Fitting an antibody to a bacterial recombinase

The surface this antibody covered, on a recombinase from Gammaproteobacteria, was a patchwork of helices and loops. One part offered valines, a leucine and a tryptophan, with aspartates nearby. The other mixed histidines, a threonine and a glutamine with more aromatic rings.

Target sequence: MNKADKARFDALTDQGCIVCRLVLSVWTPPDIHHLRSGVGMGQRSGHERTIPLCHTHHQGQWGIHAMGTRAWEAHFGYSEERLLTITNALLRGEQCEA

Starting antibody Fv: VH: QVQLKESGPGLVAPSQSLSITCTVSGFSLTRYGVNWVRQPPGKGLEWLGMIIGSGRTFYNSALKSRLSISKDNSKSQVFLKMNSLHTDDTARYYCARIKGPELDYWGQGTTLTVSS VL: DIQMTQSPASLSASVGETVTITCRASGNILSYLAWYQQKQGKSPQLLVYYADELADGVPSRFSGSGSGTQYSLKINSLQPEDFGSYYCQHVGGGPRTFGGGTKLEIK

Computed backbone of the complex, before any changes:
Amino acid sequence: MNKADKARFDALTDQGCIVCRLVLSVWTPPDIHHLRSGVGMGQRSGHERTIPLCHTHHQGQWGIHAMGTRAWEAHFGYSEERLLTITNALLRGEQCEA
Amino acid sequence: QVQLKESGPGLVAPSQSLSITCTVSGFSLTRYGVNWVRQPPGKGLEWLGMIIGSGRTFYNSALKSRLSISKDNSKSQVFLKMNSLHTDDTARYYCARIKGPELDYWGQGTTLTVSS
Amino acid sequence: DIQMTQSPASLSASVGETVTITCRASGNILSYLAWYQQKQGKSPQLLVYYADELADGVPSRFSGSGSGTQYSLKINSLQPEDFGSYYCQHVGGGPRTFGGGTKLEIK
């Protein structure tokens, strides 16, 4: 993992779970979730296509891995691509404010 | 095993300051956030604030002017400070870990009595 | 400014009975609700998160349910170790509002 990827993952960790942030206005410790949209079965997106998700939204019974992408998006009302767009916008705003 | 333990002064006079230490084990303060919650005698639970891995802090807005949370990652310690104590700050003070938005592990708590 | 109204405030029951505790939110909390158990003189312990997910190590006789503004904790076949106080919490930002609690006592 190169310096740019580590910097991104560190920033995502400080940002916290993107769903908890949007819905609850609360920081929760995230895992780094690689987007599943736009890739084939058994493949994973690049490090730039990552969003921060806590256990509840990532691996729990209502998480994206347990529900599958389409059901998860319908349940929480956010697509992976929209969450990626928002995540990246927040990273740019956090950098500007620093 | 995840553990949190609070230690504090027990008895403090009004107008003085409180300092409570939360010592953690079984997890890293760089990965998880730690919250402070208090419970006055015979009453419910009140959230005070949180410090996260990066050192950013979040406070209950009603108490923000009197609260300060800090930590020392290398000592696995989180510190709560509260200034200008009143008798109604008498409570049991807990530290607790956040994993999802809920508080999954709590310390045993330490009692603070504010009395002349 | 979500307020949580928990009922009943106290409840007496016998070992083996089934009880239900309810929690009402002043607005839709989208299942972001946790339940905690607090035995006398002890700290709270997490039972349920996201309305219906059991925390690790919690017996299956506990179950959470609900959506929107109305949530419940059900305890089937009460055991002696289940008596104590129960609290719900909306786990959102701001004051992280807790319910007023329910004291569950042995009859």
């Amino acid at each position: 993992m190169n310096k740019a990827d580590k910097a991104r993952f560190d920033a995502l960790t400080d940002q916290g779970c993107i769903v908890c942030r949007l819905v609850l206005s609360v920081w929760t410790p995230p895992d780094i979730h690689h987007l599943r949209s736009g890739v084939g079965m058994g493949q994973r997106s690049g490090h730039e296509r990552t969003i921060p998700l806590c256990h509840t939204h990532h691996q729990g019974q209502w998480g994206i891995h347990a529900m599958g992408t389409r059901a998860w998006e319908a349940h929480f009302g956010y697509s992976e691509e929209r969450l990626l767009t928002i995540t990246n916008a927040l990273l740019r705003g956090e950098q500007c404010e620093a | 095993q995840v553990q949190l333990k609070e230690s504090g002064p027990g008895l403090v006079a009004p107008s003085q300051s409180l300092s409570i230490t939360c010592t953690v084990s079984g997890f890293s303060l760089t990965r998880y956030g730690v919250n402070w919650v208090r419970q006055p005698p015979g009453k419910g639970l009140e959230w005070l604030g949180m410090i996260i891995g990066s050192g950013r802090t979040f406070y209950n807005s009603a108490l923000k002017s009197r609260l300060s949370i800090s930590k020392d990652n290398s000592k696995s310690q989180v510190f709560l400070k509260m200034n200008s104590l009143h008798t109604d700050d008498t409570a049991r003070y807990y530290c607790a870990r956040i994993k999802g938005p809920e508080l999954d592990y709590w310390g045993q708590g330490t009692t603070l009595t504010v009395s002349s | 400014d979500i307020q949580m109204t928990q009922s009943p405030a106290s409840l007496s029951a016998s070992v083996g009975e089934t009880v239900t505790i309810t929690c009402r939110a002043s607005g839709n909390i989208l299942s972001y609700l946790a339940w905690y158990q607090q035995k006398q003189g002890k700290s709270p312990q997490l039972l349920v998160y996201y309305a219906d997910e059991l925390a690790d190590g919690v017996p299956s006789r506990f179950s959470g349910s609900g959506s929107g503004t109305q949530y419940s904790l059900k305890i089937n076949s009460l055991q002696p170790e289940d008596f104590g106080s129960y609290y719900c919490q909306h786990v959102g930002g701001g004051p992280r509002t807790f319910g007023g609690g329910t004291k569950l006592e042995i009859k």

Every structure and binding outcome here was predicted by a model, not measured. Numbering runs sequentially along each chain. Antibody residues are marked heavy or light, and unmarked residues belong to the target.

At the start, the heavy chain gathered around target Trp27 and formed salt bridges with Asp14 and Asp31. Light Tyr32 lay against Val23, Leu24 and His57, and light Tyr50 against Thr56, Trp62 and Phe76. Each mutant was built on, and compared with, the best design so far, called the template.

Changing light Asp52 to Thr, in CDR-L2, gave a poorer predicted binder. The threonine kept the hydrogen bond to Trp62 and added one to Gln61, but the antibody shifted. Heavy Arg31 switched its salt bridge from Asp31 to Asp14, and Trp27 traded heavy Met50 and Ile52 for heavy Arg31 and Tyr32. These contacts did not clearly explain the decline, and the template stayed.

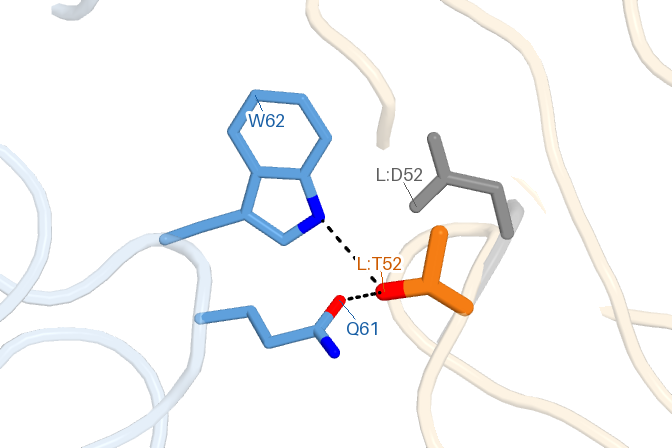
Light Asp52 to Thr beside Gln61 and Trp62, with the old side chain gray, the new one orange and target residues blue. Dashes in these pictures mark polar contacts in a single prediction; the discussion ignores those that don't recur across predictions.

A mutant combining heavy Ile52 to Tyr, heavy Ser54 to Lys, light Tyr32 to Trp and light Tyr50 to Met ranked far worse. The original heavy residues had contacted Trp27 and Asp14, while the light tyrosines had hydrogen-bonded to His57 and His75. No reliable complex emerged, so the damage could not be traced to any one change.

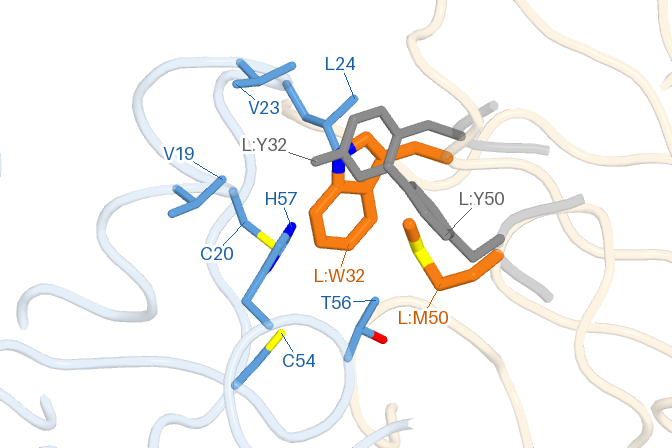
Light Tyr32 to Trp and light Tyr50 to Met, laid onto the template's pose, with Val23, Leu24, Thr56 and His57.

Pairing light Ser31 to Ala with light Asp52 to Thr left the ranking about the same. The threonine's hydrogen bonds and the shifted pose reappeared, and the alanine, in CDR-L1, rested on Trp62, where the serine had made no steady contact. That small nonpolar contact seemed to offset the threonine's cost, but neither change was kept.

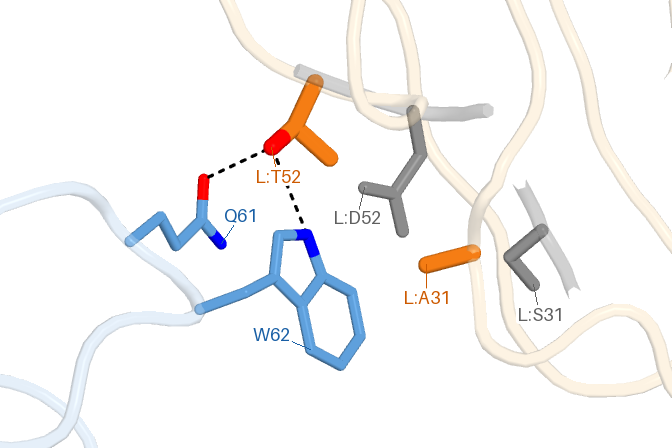
Light Ser31 to Ala and light Asp52 to Thr, with Gln61 and Trp62.

With heavy Lys99 to Gly, light Tyr49 to Arg, light Tyr50 to Asp and light Gly93 to Ser, the antibody outperformed the template in silico. Light Arg49, a framework residue, hydrogen-bonded to Thr56, which its predecessor had only grazed. Light Asp50 gave up the tyrosine's broad aromatic contacts but also bonded to Thr56, suggesting that this threonine favored polar partners.

Heavy Gly99 lost the lysine's packing against His55, light Ser93 lost a backbone hydrogen bond to Leu24, and the heavy chain rearranged around Trp27 and Asp14 as before. All four changes entered the template, with the credit undivided.

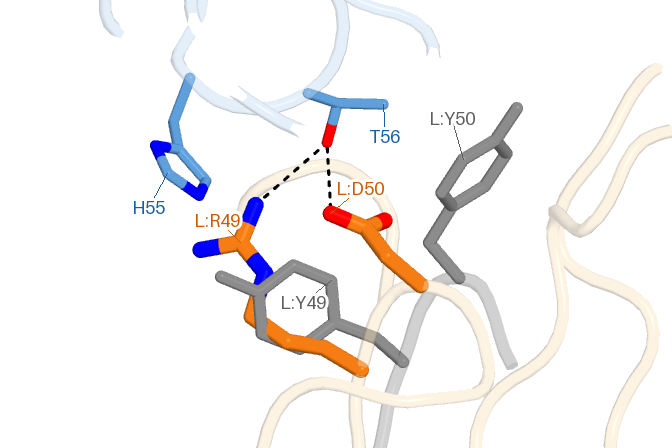
Light Tyr49 to Arg and light Tyr50 to Asp, with His55 and Thr56 and the old antibody laid onto the new pose.

On this new template, light Ser31 to Ala alone was predicted to bind more tightly. The serine by now lay against Trp62, and alanine preserved that contact, while light Asp52 gained a hydrogen bond to Gln61. A methyl group probably suited the indole ring better than a hydroxyl did. The alanine was carried forward.

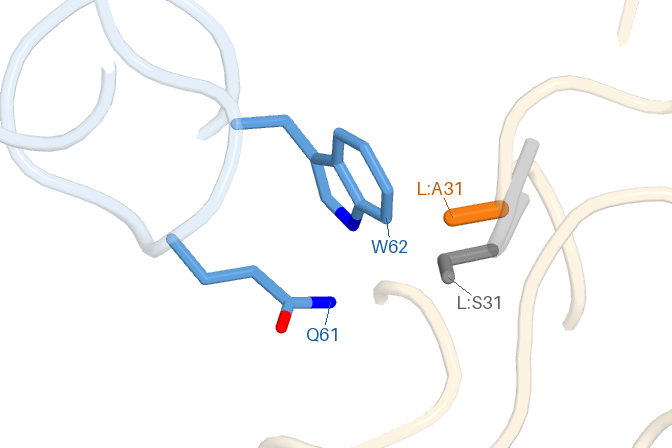
Light Ser31 to Ala, with Gln61 and Trp62.

Heavy Pro101 to Phe together with light Val91 to Phe made a far poorer predicted binder. Both CDR3 positions had faced Leu24, the proline closely and the valine loosely. The mutant could not be placed with confidence, perhaps because two large rings crowded the site or the heavy loop needed proline's rigidity.

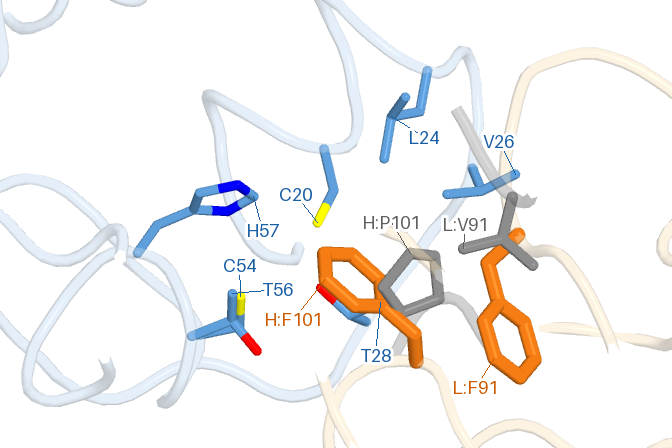
Heavy Pro101 to Phe and light Val91 to Phe, with Cys20, Leu24, Val26 and His57.

Heavy Tyr32 to Phe plus light Asp52 to Asn ranked about level with the template and was not adopted. The CDR-H1 ring still met Trp27 and also reached Pro29, while asparagine retained the aspartate's hydrogen bond to Gln61. Neither the lost hydroxyl nor the lost charge appeared important.

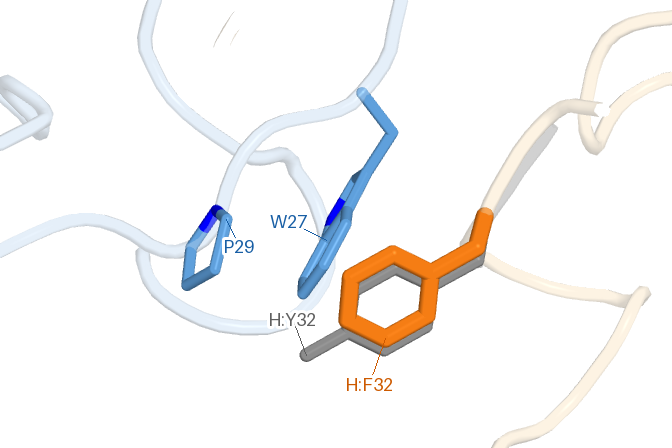
Heavy Tyr32 to Phe, with Trp27 and Pro29.

The mutant carrying heavy Gly33 to Ala and heavy Ile52 to Thr was superior by the score and became the template. The alanine brushed Val26, where glycine had no steady contact, and the CDR-H2 threonine eased away from Ser25. Across the interface, light Leu30 gained a backbone hydrogen bond to His75 and light Ser93 settled against Val23, though light Asp52 lost its bond to Gln61. The benefit may therefore have come from subtly reseating the antibody.

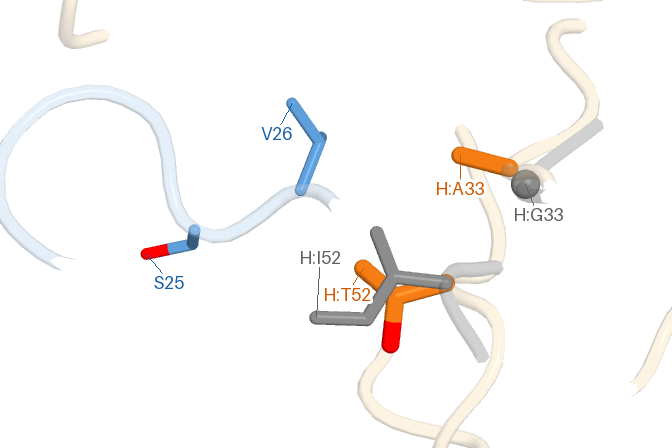
Heavy Gly33 to Ala and heavy Ile52 to Thr, with Ser25 and Val26.

Light Tyr32 to Arg was predicted to bind far more weakly. The tyrosine had nestled among Leu24, His57 and Phe76 while hydrogen-bonding to His57. A flexible, charged side chain was probably a poor substitute in such hydrophobic surroundings, although there was no trustworthy pose to inspect.

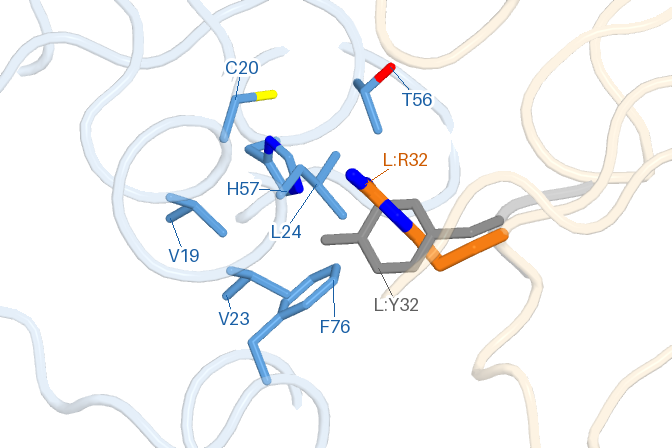
Light Tyr32 to Arg, laid onto the template's pose, with Val23, Leu24, His57 and Phe76.

Combining heavy Thr52 to Arg, heavy Gly99 to Lys, heavy Pro101 to Ser and light Arg49 to Tyr produced a mutant that ranked far worse. It removed both the proline that met Leu24 and the arginine that bonded to Thr56, and put long cationic side chains where small residues had skimmed the target. Its binding mode was unresolved, leaving the cause open.

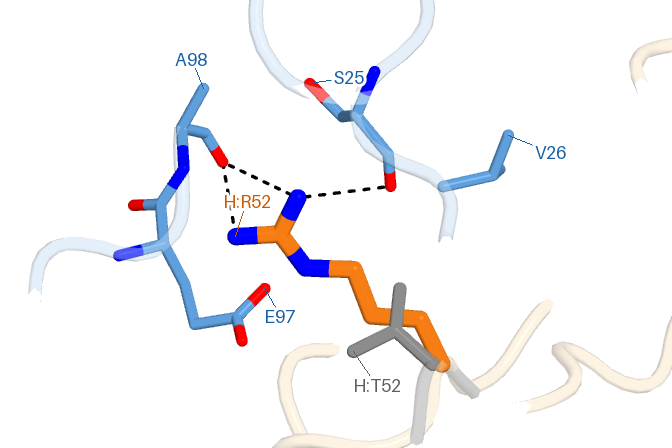
Heavy Thr52 to Arg, with Ser25, Val26, Glu97 and Ala98.

A set of light chain changes, Leu30 to Tyr, Asp50 to Tyr, Val91 to Phe and Ser93 to Asp, badly underperformed in silico. The leucine had touched His75, the aspartate Thr56 and Trp62, and the serine Val23, while the valine had grazed Leu24. Three added rings may have been too much bulk, but the modeled complex was too uncertain to tell.

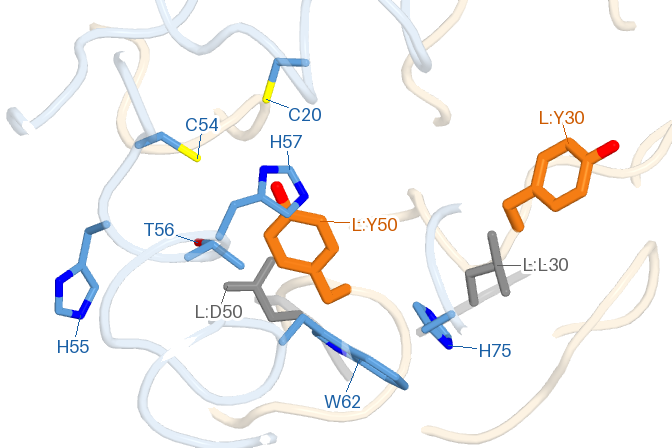
Light Leu30 to Tyr and light Asp50 to Tyr, with His55, Thr56, Trp62 and His75.

Light Asp52 to Glu made no appreciable difference to the ranking. The longer side chain kept the charge but only grazed Gln61, against which aspartate had packed. That contact apparently contributed little, and the aspartate stayed.

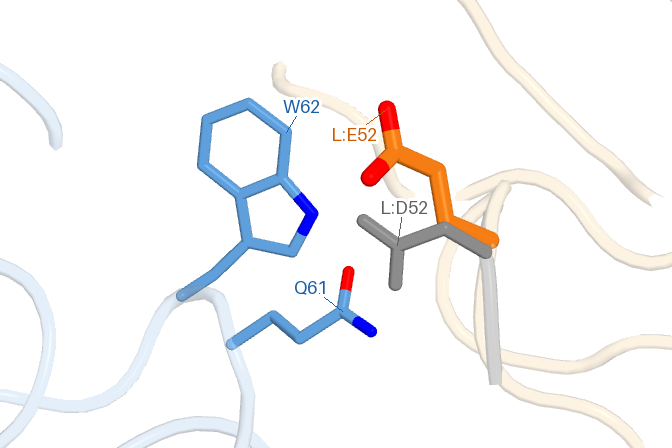
Light Asp52 to Glu, with Gln61 and Trp62.

Heavy Gly99 to Lys with light Tyr32 to Gly was far inferior by the score, and no dependable pose was found. Heavy Lys99 had been tolerated in the starting antibody, so suspicion fell mainly on removing the ring between Leu24, His57 and Phe76, though the two changes were not separated.

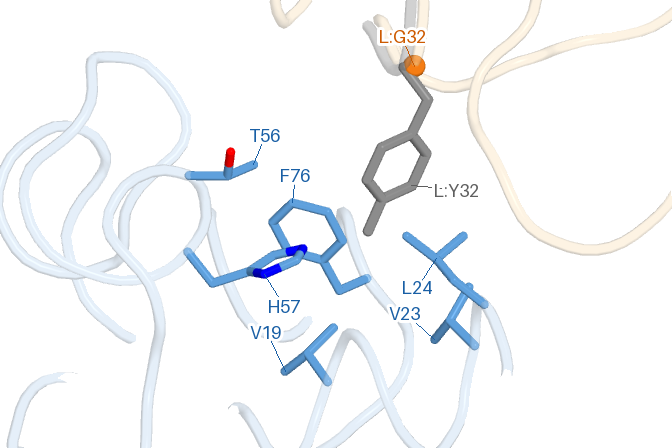
Light Tyr32 to Gly, laid onto the template's pose, with Val23, Leu24, His57 and Phe76.

Changing light Asp50 to Tyr on its own ranked worse. The restored tyrosine recovered its packing with Trp62 and Phe76 and its hydrogen bond to His75. However, the aspartate's bond to Thr56 vanished, as did the one from light Arg49 and a backbone bond to Trp62. The polar network seemed to count for more than broad aromatic coverage.

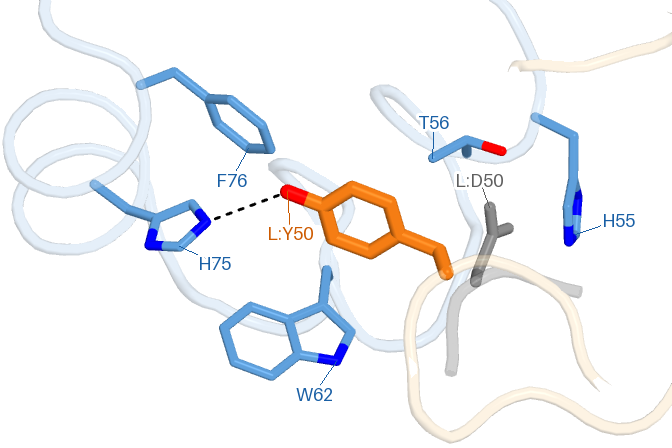
Light Asp50 to Tyr, with Thr56, Trp62, His75 and Phe76.

Light Arg49 to Ser yielded a much poorer predicted binder. The short serine made no steady target contact, so the arginine's hydrogen bond to Thr56 was gone, and light Ser93 also lost its packing against Val23. This single change showed how much a framework position could matter, probably through arginine's reach.

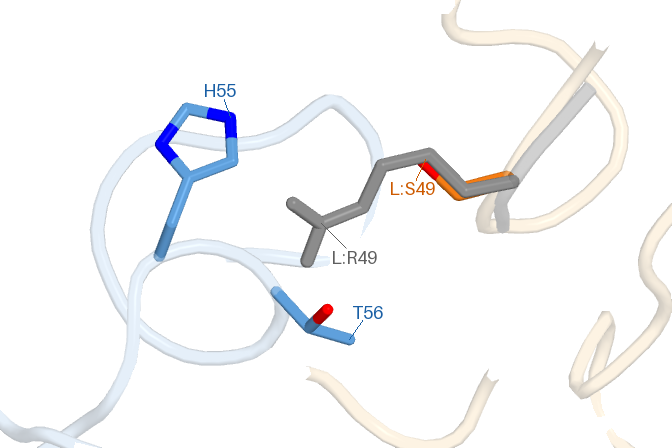
Light Arg49 to Ser, with His55 and Thr56.

With light Tyr32 to Met, light Asp50 to Gln, light Glu53 to Leu and light Gly92 to Leu, the antibody ranked far worse. The tyrosine, aspartate and glutamate had hydrogen-bonded to His57, Thr56 and His55, respectively, and the glycine had lain just within reach of Leu24. Disturbing the partners of three consecutive target residues may have been too much, but without a credible pose no single change could be blamed.

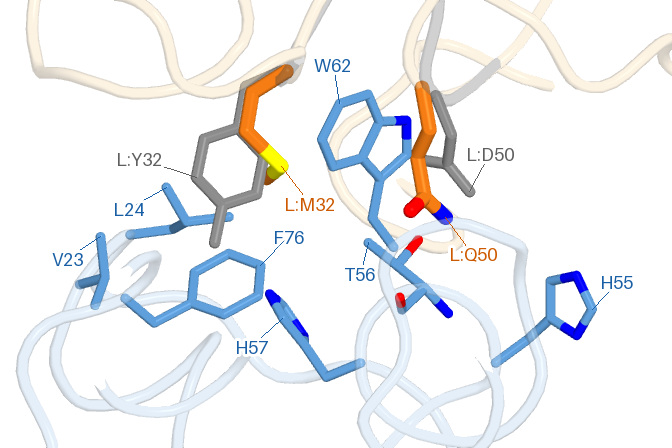
Light Tyr32 to Met and light Asp50 to Gln, laid onto the template's pose, with Leu24, Thr56, His57, Trp62 and Phe76.

Heavy Gly100 to Asp alongside light Arg49 to Gln was predicted to bind much more weakly. Where the CDR-H3 glycine had skimmed Thr28, aspartate met Cys54 and made a backbone hydrogen bond to Thr56. The glutamine, however, only brushed His55 and Thr56. Losing the arginine's bond was a plausible cause, though the new aspartate might have carried its own cost.

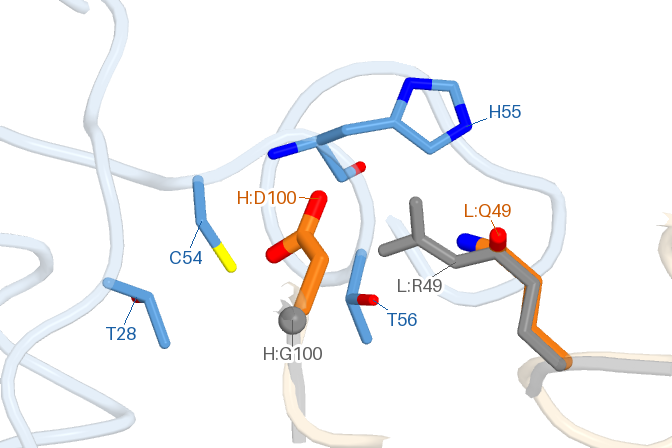
Heavy Gly100 to Asp and light Arg49 to Gln, with Thr28, Cys54, His55 and Thr56.

The best design overall was the last template, which carried heavy Gly33 to Ala, Ile52 to Thr and Lys99 to Gly, plus light Ser31 to Ala, Tyr49 to Arg, Tyr50 to Asp and Gly93 to Ser. It ranked far better than the starting antibody, and its interface was confidently modeled.

Final antibody Fv: VH: QVQLKESGPGLVAPSQSLSITCTVSGFSLTRYAVNWVRQPPGKGLEWLGMITGSGRTFYNSALKSRLSISKDNSKSQVFLKMNSLHTDDTARYYCARIGGPELDYWGQGTTLTVSS VL: DIQMTQSPASLSASVGETVTITCRASGNILAYLAWYQQKQGKSPQLLVRDADELADGVPSRFSGSGSGTQYSLKINSLQPEDFGSYYCQHVGSGPRTFGGGTKLEIK

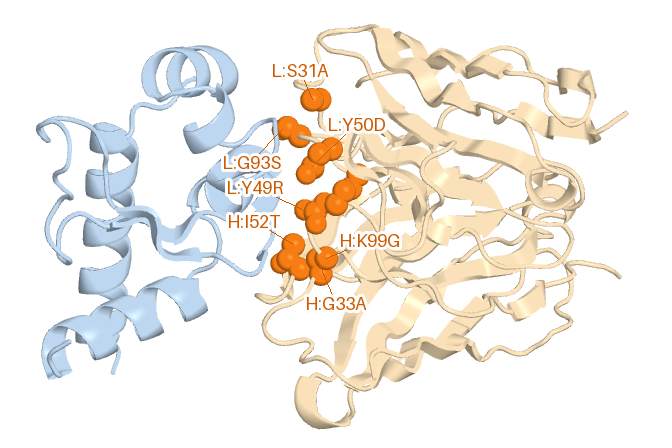
The whole final complex, with the target pale blue, the antibody pale orange and side chains that differ from the start as orange spheres.

The predictions favored an interface anchored by the light chain. They called for tyrosine at light 32 among Leu24, His57 and Phe76, arginine at light 49 and aspartate at light 50 to hydrogen-bond with Thr56, and a small nonpolar alanine at light 31 against Trp62. On the heavy side, the favored design had heavy Arg31 paired with Asp14, an aromatic ring at heavy 32 against Trp27, proline at heavy 101 against Leu24, and small residues at heavy 33, 52 and 99. Light 52 was more forgiving, accepting asparagine or glutamate.

The clearest changes to avoid were replacing light Tyr32, shortening light Arg49 and returning tyrosine to light 50. Large side chains in the CDR3 loops facing Leu24 were also disfavored in the predictions, though they appeared only in mutants with several changes.